Fitting a minibinder to a SpoU methyltransferase domain

The surface covered by this binder is a patch of short helical segments and loops, where alanines and leucines lie among acidic side chains, arginines and exposed backbone. It belongs to a tRNA/rRNA methyltransferase SpoU type domain-containing protein from Myxococcia. All structures and binding effects described here are computed predictions, not measurements.

Target sequence: MPLRPRPDRHVFPTLPRRPIRMVLDGVSYLPNIGTMFRLCDAFRVERLYVCGYDLEPHRRRLLSAAAGTVGWVPWESRPDALGVVRESREAGYTVAAIELAEGSVAPESMRTDAPMCLVIGAERHGVSAEVLSLADQLVEIPSDGFGGSINLTTAAAIVLYAASRGYPLPPDP

Starting binder, 67 residues: MSEFDSRRQSPEERRAVRRLAEELGRENGVPPAQTRILIVAARKLPPKDVPAFLREMIRILKEERRR

Folding the sequences together gives this model.
């Protein structure tokens, strides 16, 4: 944990953020969404997109799960991830999908030569077929174990850390 | 999303999907790397829906390239 003071809550939203859009494709388990807010805060991503899940009925629980970060992490709800991904591609973002698949790369091997649209999918079925078909790269966490998949927020944290190395932030003022 | 459909492509279906995706990609100027991702994506769908899915996604990719 850094020793320097954290910036004022009203100043922090004006500080630069990494050109990474974080897209949740159908993620509906609130503790996971809350953790994604905290990760997007920690890695200072551009914006979090919560797609295909209506957060409004769950607002109080979300505030708790996100440890208050809803107040300063840029975010929005969208009806589906496909629209966000198409808009991002039109804006010059490359799409990376976190998916265990043939041809995927390890996080340290991701291309970071353009702004990134990073997609992670629902807990049970991953990234939707339409969204996956628009990915420019597939990223997976290498696993040498026998067990099944790791938690999506753990996978996202590892991938976000690796991605952040390709998009350094300027020093804080 | 109906991604919980447990029906998997058979080995024969996977080969047919690969052939169709590669043919459509070549005919429409889609790079081979993108065609490989389309094949992976199609594995999430019931086999009966795959041809229409491939044609639609290739149409979208082609439209983006023309901009």

The binder's second helix sets Ala41 against target Ala129, Leu132 and Ser133, flanked by hydrogen bonds from Gln34 and Lys44 to the target backbone. Its third helix lays Phe53, Met57 and Leu61 along target residues 129 to 134. Below, residues numbered above 67 are the target's and the rest are the binder's. Each variant is made from and compared with the baseline, the best design so far.

Arginine in place of Ile37, with isoleucine in place of Met57, is predicted to be binding-neutral. Arg37 gains hydrogen bonds to the backbone of target Ala135 and Asp136 but leaves Ser133, while Ile57 misses Leu134 and Gln34 loses its bond to Ala135. Gains and losses may cancel, and the baseline stays.

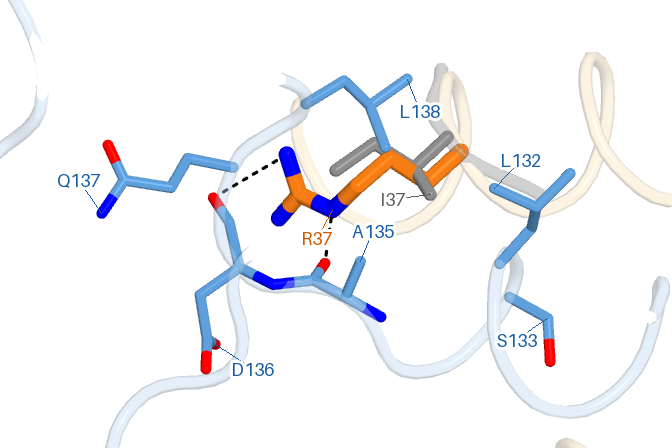
Arginine in place of Ile37 near target Ala135, Asp136 and Leu138, with the old side chain gray, the new one orange and target residues blue. Dashes in these pictures mark polar contacts in a single prediction; the text goes by what most predictions agree on, which may be fewer bonds.

If the binder is given arginine in place of Val40 and histidine in place of Lys44, it will likely bind far worse. Val40 normally rests on target Ala101, and Lys44 forms a salt bridge with Glu99 and hydrogen bonds to the backbone of His125 and Val127. The variant cannot be placed reliably, but a shorter, mostly uncharged histidine seems a poor substitute. Neither mutation is kept.

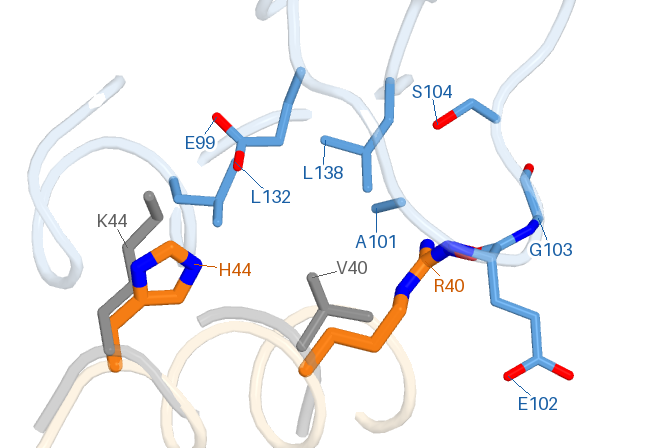
Histidine in place of Lys44 and arginine in place of Val40, near target Glu99, Ala101 and Glu102.

For the variant with lysine in place of Arg18, leucine in place of Lys44, arginine in place of Met57 and glutamine in place of Arg67, predicted affinity declines. Leu44 touches target Ala129 but has none of lysine's polar contacts, Arg57 brings a like charge near Arg86, and the salt bridge from position 67 to Glu90 disappears. The set is discarded.

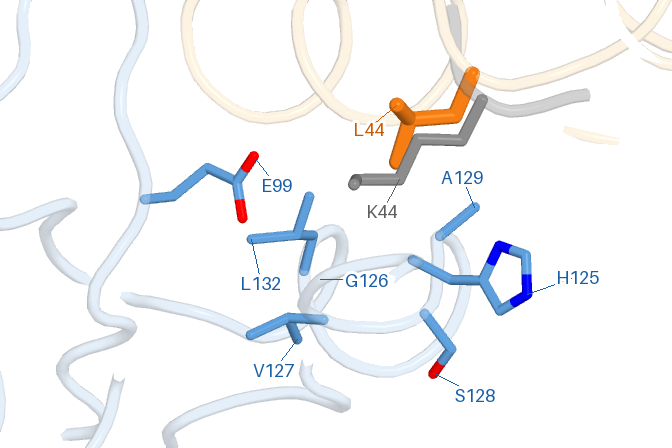
Leucine in place of Lys44, near target Glu99, His125, Val127 and Ala129.

Introduced together, glutamate in place of Ala41, leucine in place of both Phe53 and Met57, and alanine in place of Ile60 severely compromise the computed affinity. No dependable complex emerges, and the baseline stands. Glutamate may crowd alanine's site, though the other mutations also alter side chains that lay against target Ala129, Glu130 and Arg86.

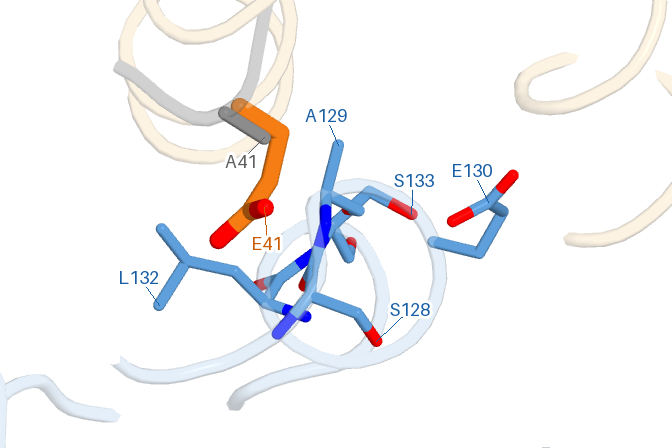
Glutamate in place of Ala41, overlaid on the earlier pose beside target Ala129, Leu132 and Ser133.

Arginine in place of Phe4, with alanine in place of Val40, is modelled as binding-neutral and is not adopted. Phe4 only grazed target Arg124, and Arg4 finds no lasting partner. Ala40 loosens the contact with Ala101, suggesting that valine's packing there matters little.

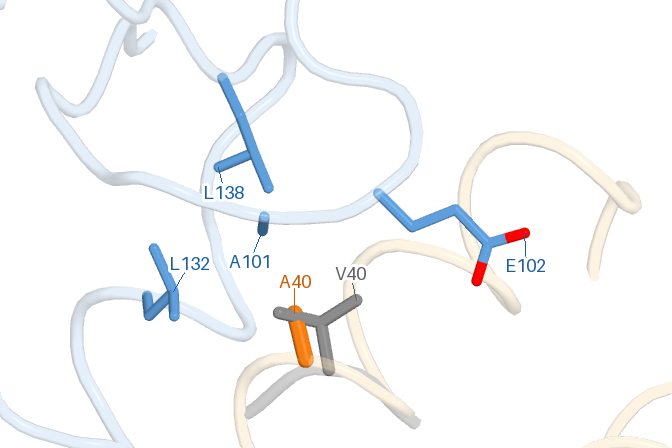
Alanine in place of Val40, near target Ala101, Leu132 and Leu138.

Given asparagine in place of Arg18 and glutamine in place of Arg67, the binder is expected to bind no differently. A glancing contact with target Glu102 and the salt bridge to Glu90 both go, but exposed ion pairs are often worth little in water. The baseline stays, and the earlier decline involving these positions probably arose at 44 or 57.

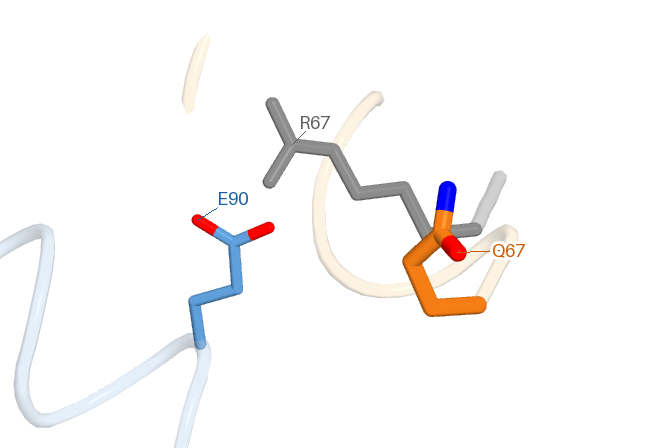
Glutamine in place of Arg67, near target Glu90.

For the variant with valine in place of Phe4 and phenylalanine in place of Leu61, modelled affinity declines. Leu61 sat against target Leu134, whereas neither new residue holds a contact. Gln34 also loses its bond to Ala135 and Arg43 its salt bridge to Glu102, so the ring may unsettle the wider fit. The pair is dropped.

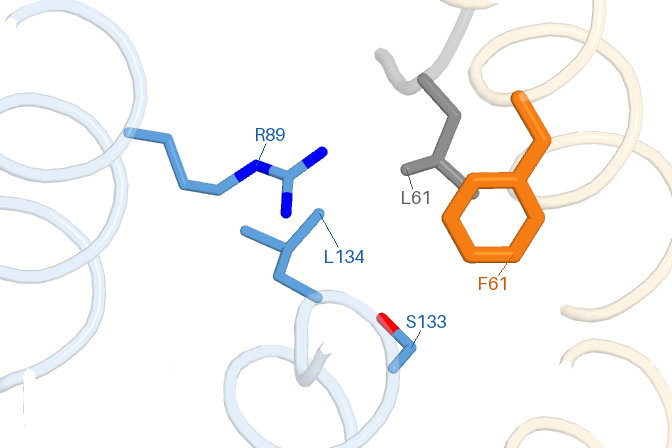
Phenylalanine in place of Leu61, near target Arg89, Ser133 and Leu134.

Introduced into the binder, isoleucine in place of Gln34 and phenylalanine in place of Leu61 give a lower predicted affinity and are not retained. Isoleucine's side chain cannot make glutamine's hydrogen bonds to the backbone of target Ser133 and Ala135. Phe61 again misses Leu134, so either mutation could be responsible.

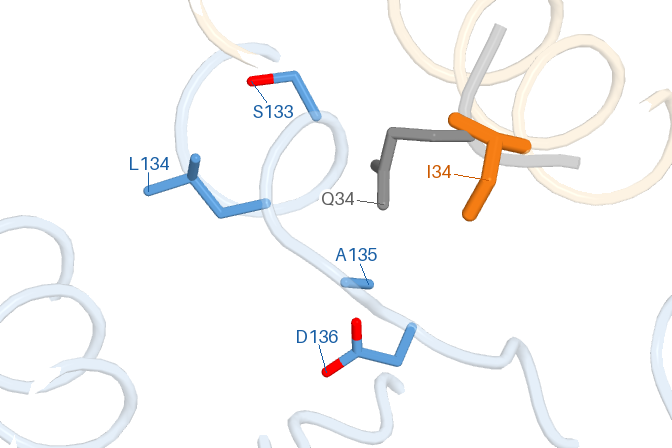
Isoleucine in place of Gln34, near target Ser133 and Ala135.

The combination of arginine in place of Glu3, leucine in place of Ile37, isoleucine in place of Phe53 and methionine in place of Glu64 is a large predicted loss for binding. In the baseline, which stands, Ile37 meets target Ser133 and Leu138, Phe53 covers Ala129 and Glu130, and Glu64 pairs with Arg89. The variant's position is too uncertain to show which change matters.

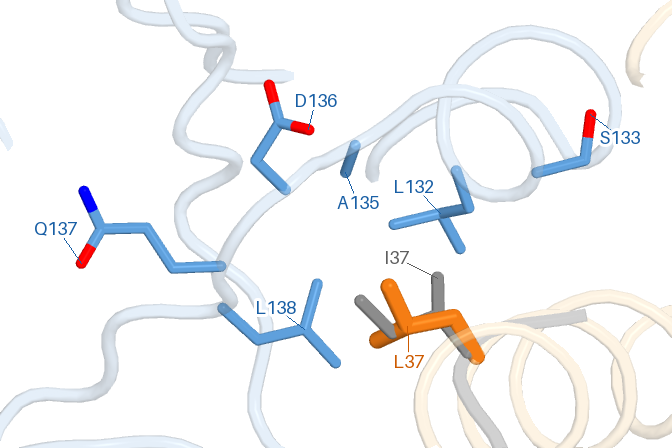
Leucine in place of Ile37, near target Ser133, Asp136 and Leu138.

If the binder is given tyrosine in place of Phe4 and arginine in place of Gln34, it is predicted to bind far better. Arg34 keeps the hydrogen bonds to the backbone of target Ser133 and Ala135, lies against Leu134 and adds a salt bridge to Asp136. Its long stem and charged tip apparently gain more than nearby Arg89 costs in repulsion. Tyr4 has no stable contact, which points to Arg34 without proving its role. This variant becomes the baseline.

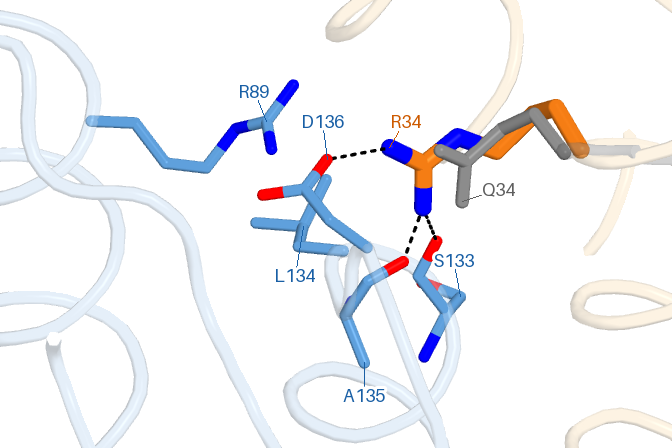
Arginine in place of Gln34, near target Arg89, Leu134 and Asp136.

For the variant with lysine in place of both Glu3 and Asp5, glutamine in place of Arg43 and aspartate in place of Glu63, computed affinity improves. None of the replaced residues holds the target steadily in the current baseline. Now Ser2 and the backbone of Lys3 hydrogen-bond to target Glu130, although Lys44 slips off Ala129. A less acidic tail may approach that glutamate more easily. All four mutations are carried forward.

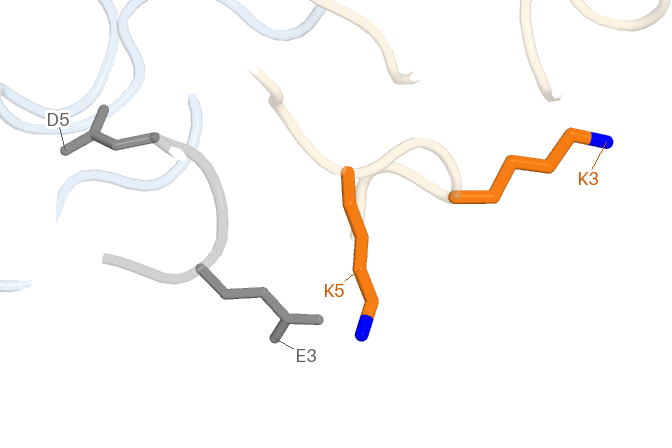
Lysine in place of Glu3 and Asp5, with the old binder overlaid on the new pose and no target residue close enough to draw.

Introduced together, alanine in place of Leu45 and methionine in place of Leu61 compromise the predicted affinity and are set aside. Met61 still reaches target Leu134, but Ala45 falls short of Ala129 and Leu38 parts from Ser133. New contacts elsewhere apparently do not repay the lost packing.

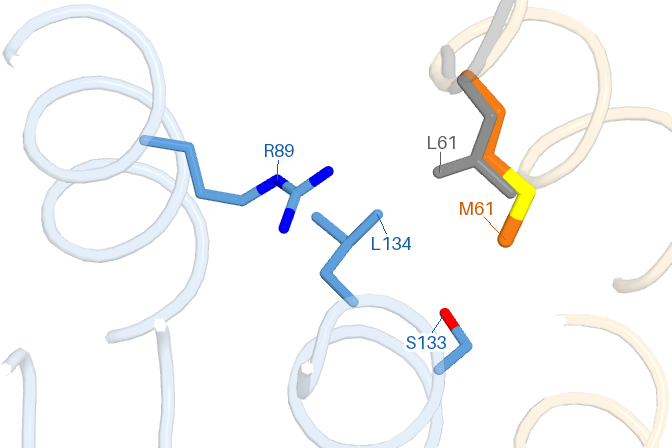
Methionine in place of Leu61, near target Arg89, Ser133 and Leu134.

Leucine in place of both Tyr4 and Ile60 is a modelled loss for binding, so the baseline stays. Leu4 gives up tyrosine's light touch on target Glu130, and Ser2 loses its hydrogen bond there. Leu60 only brushes Arg86, where isoleucine lay firmly, so branching may matter even at equal size.

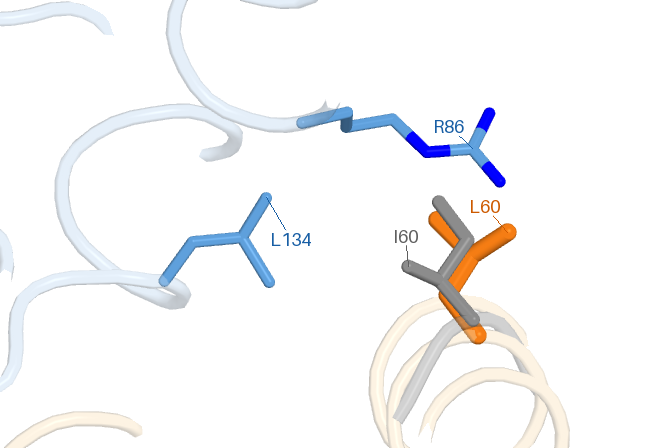
Leucine in place of Ile60, near target Arg86 and Leu134.

Given methionine in place of Arg34 and valine in place of Ala41, the binder is expected to bind far worse. No trustworthy arrangement is found, and neither mutation is kept. Methionine cannot form the salt bridge to target Asp136, and valine may be too bulky against Ala129, Leu132 and Ser133.

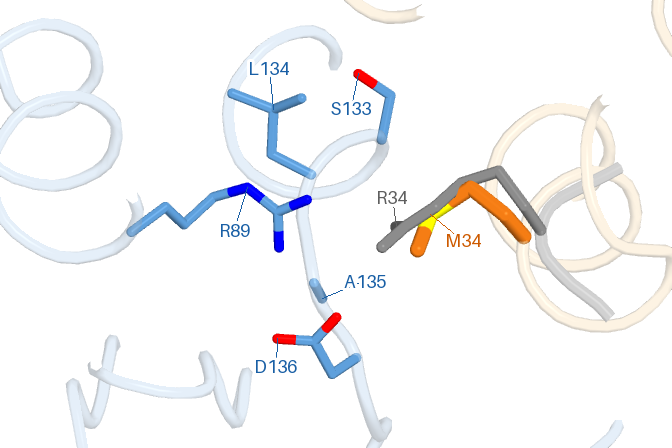
Methionine in place of Arg34, overlaid on the earlier pose beside target Ser133, Ala135 and Asp136.

For the variant with glutamate in place of Ala41 and glutamine in place of Arg67, predicted affinity declines steeply. It has no reliable placement and is discarded. Because Gln67 was tolerated earlier despite losing target Glu90, Glu41 is the probable cause, forcing a large, charged group into a site that fits a methyl.

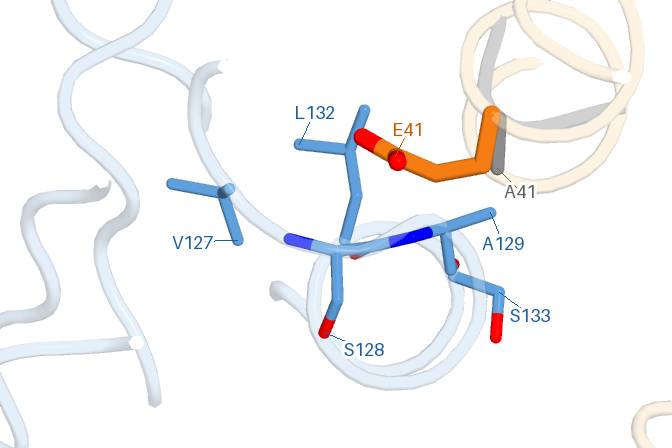
Glutamate in place of Ala41, overlaid on the earlier pose beside target Val127, Ala129, Leu132 and Ser133.

Introduced together, leucine in place of Ile37, serine in place of Val40, aspartate in place of Ala41 and isoleucine in place of Leu61 give a much lower computed affinity. The original residues all lay against the target, and the variant settles into no credible complex. Another acid at position 41 is suspect, but its effect is not isolated. The baseline is unchanged.

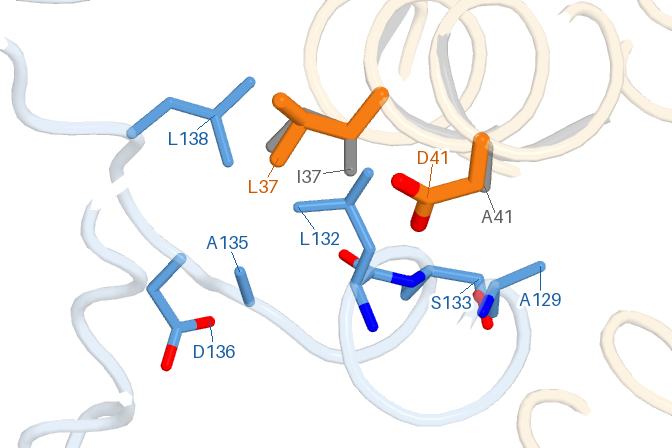
Leucine in place of Ile37 and aspartate in place of Ala41, overlaid on the earlier pose beside target Ala129, Leu132 and Ser133.

Glutamine in place of both Arg34 and Ile60, with aspartate in place of Glu64 and tyrosine in place of Arg67, is a large predicted loss and is not adopted. Gln60 hydrogen-bonds to target Arg86 and Asp64 still pairs with Arg89, while Tyr67 leaves Glu90 and Ser2 leaves Glu130. Gln34 retains the backbone bonds but loses Leu134 and Asp136, consistent with arginine's value lying in those extra contacts.

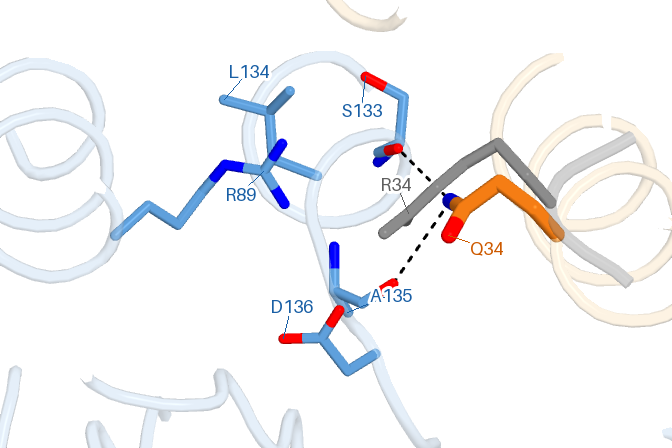
Glutamine in place of Arg34, near target Ser133, Leu134, Ala135 and Asp136.

If the binder is given tryptophan in place of Tyr4 and alanine in place of Arg66, it is predicted to bind better. The broad indole rests on target Glu130, which tyrosine only skimmed. Position 66 has no lasting target contact before or after, making Trp4 the likelier contributor. Both mutations are kept.

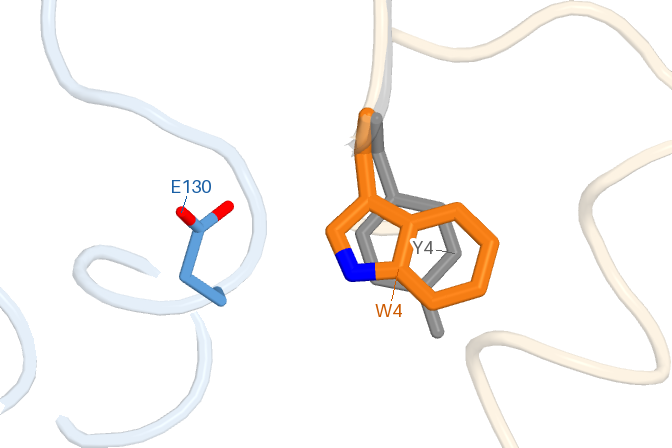
Tryptophan in place of Tyr4, near target Glu130.

This last variant is the best overall and is predicted to bind far better than the start, with a confidently modelled interface. It carries Lys3, Trp4, Lys5, Arg34, Gln43, Asp63 and Ala66.

Final binder: MSKWKSRRQSPEERRAVRRLAEELGRENGVPPARTRILIVAAQKLPPKDVPAFLREMIRILKDERAR

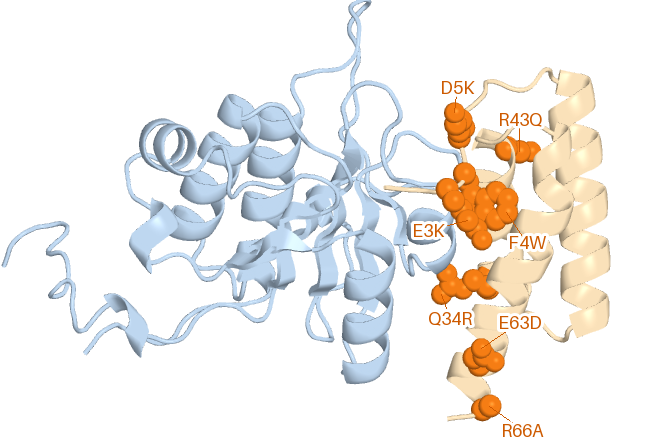
The whole final complex, with the target pale blue, the binder pale orange and side chains that differ from the start as orange spheres.

Against this target, the predictions favor a small alanine at binder position 41, flanked by long, positive side chains: Arg34 for target Asp136 and Lys44 for Glu99, each also bonding to exposed backbone. They favor keeping the nonpolar Leu45, Phe53, Met57 and Leu61 along target residues 129 to 134, with Ile60 against Arg86, and they prefer a lysine-bearing tail with tryptophan at position 4 near Glu130. Val40 and Arg67 appear less important. Since mutations always came in groups, these assignments remain inferences. The changes to avoid are bulk or negative charge at 41, loss of the positive side chain at 34 or 44, phenylalanine at 61, and trimming the nonpolar side chains that cover the target's helix.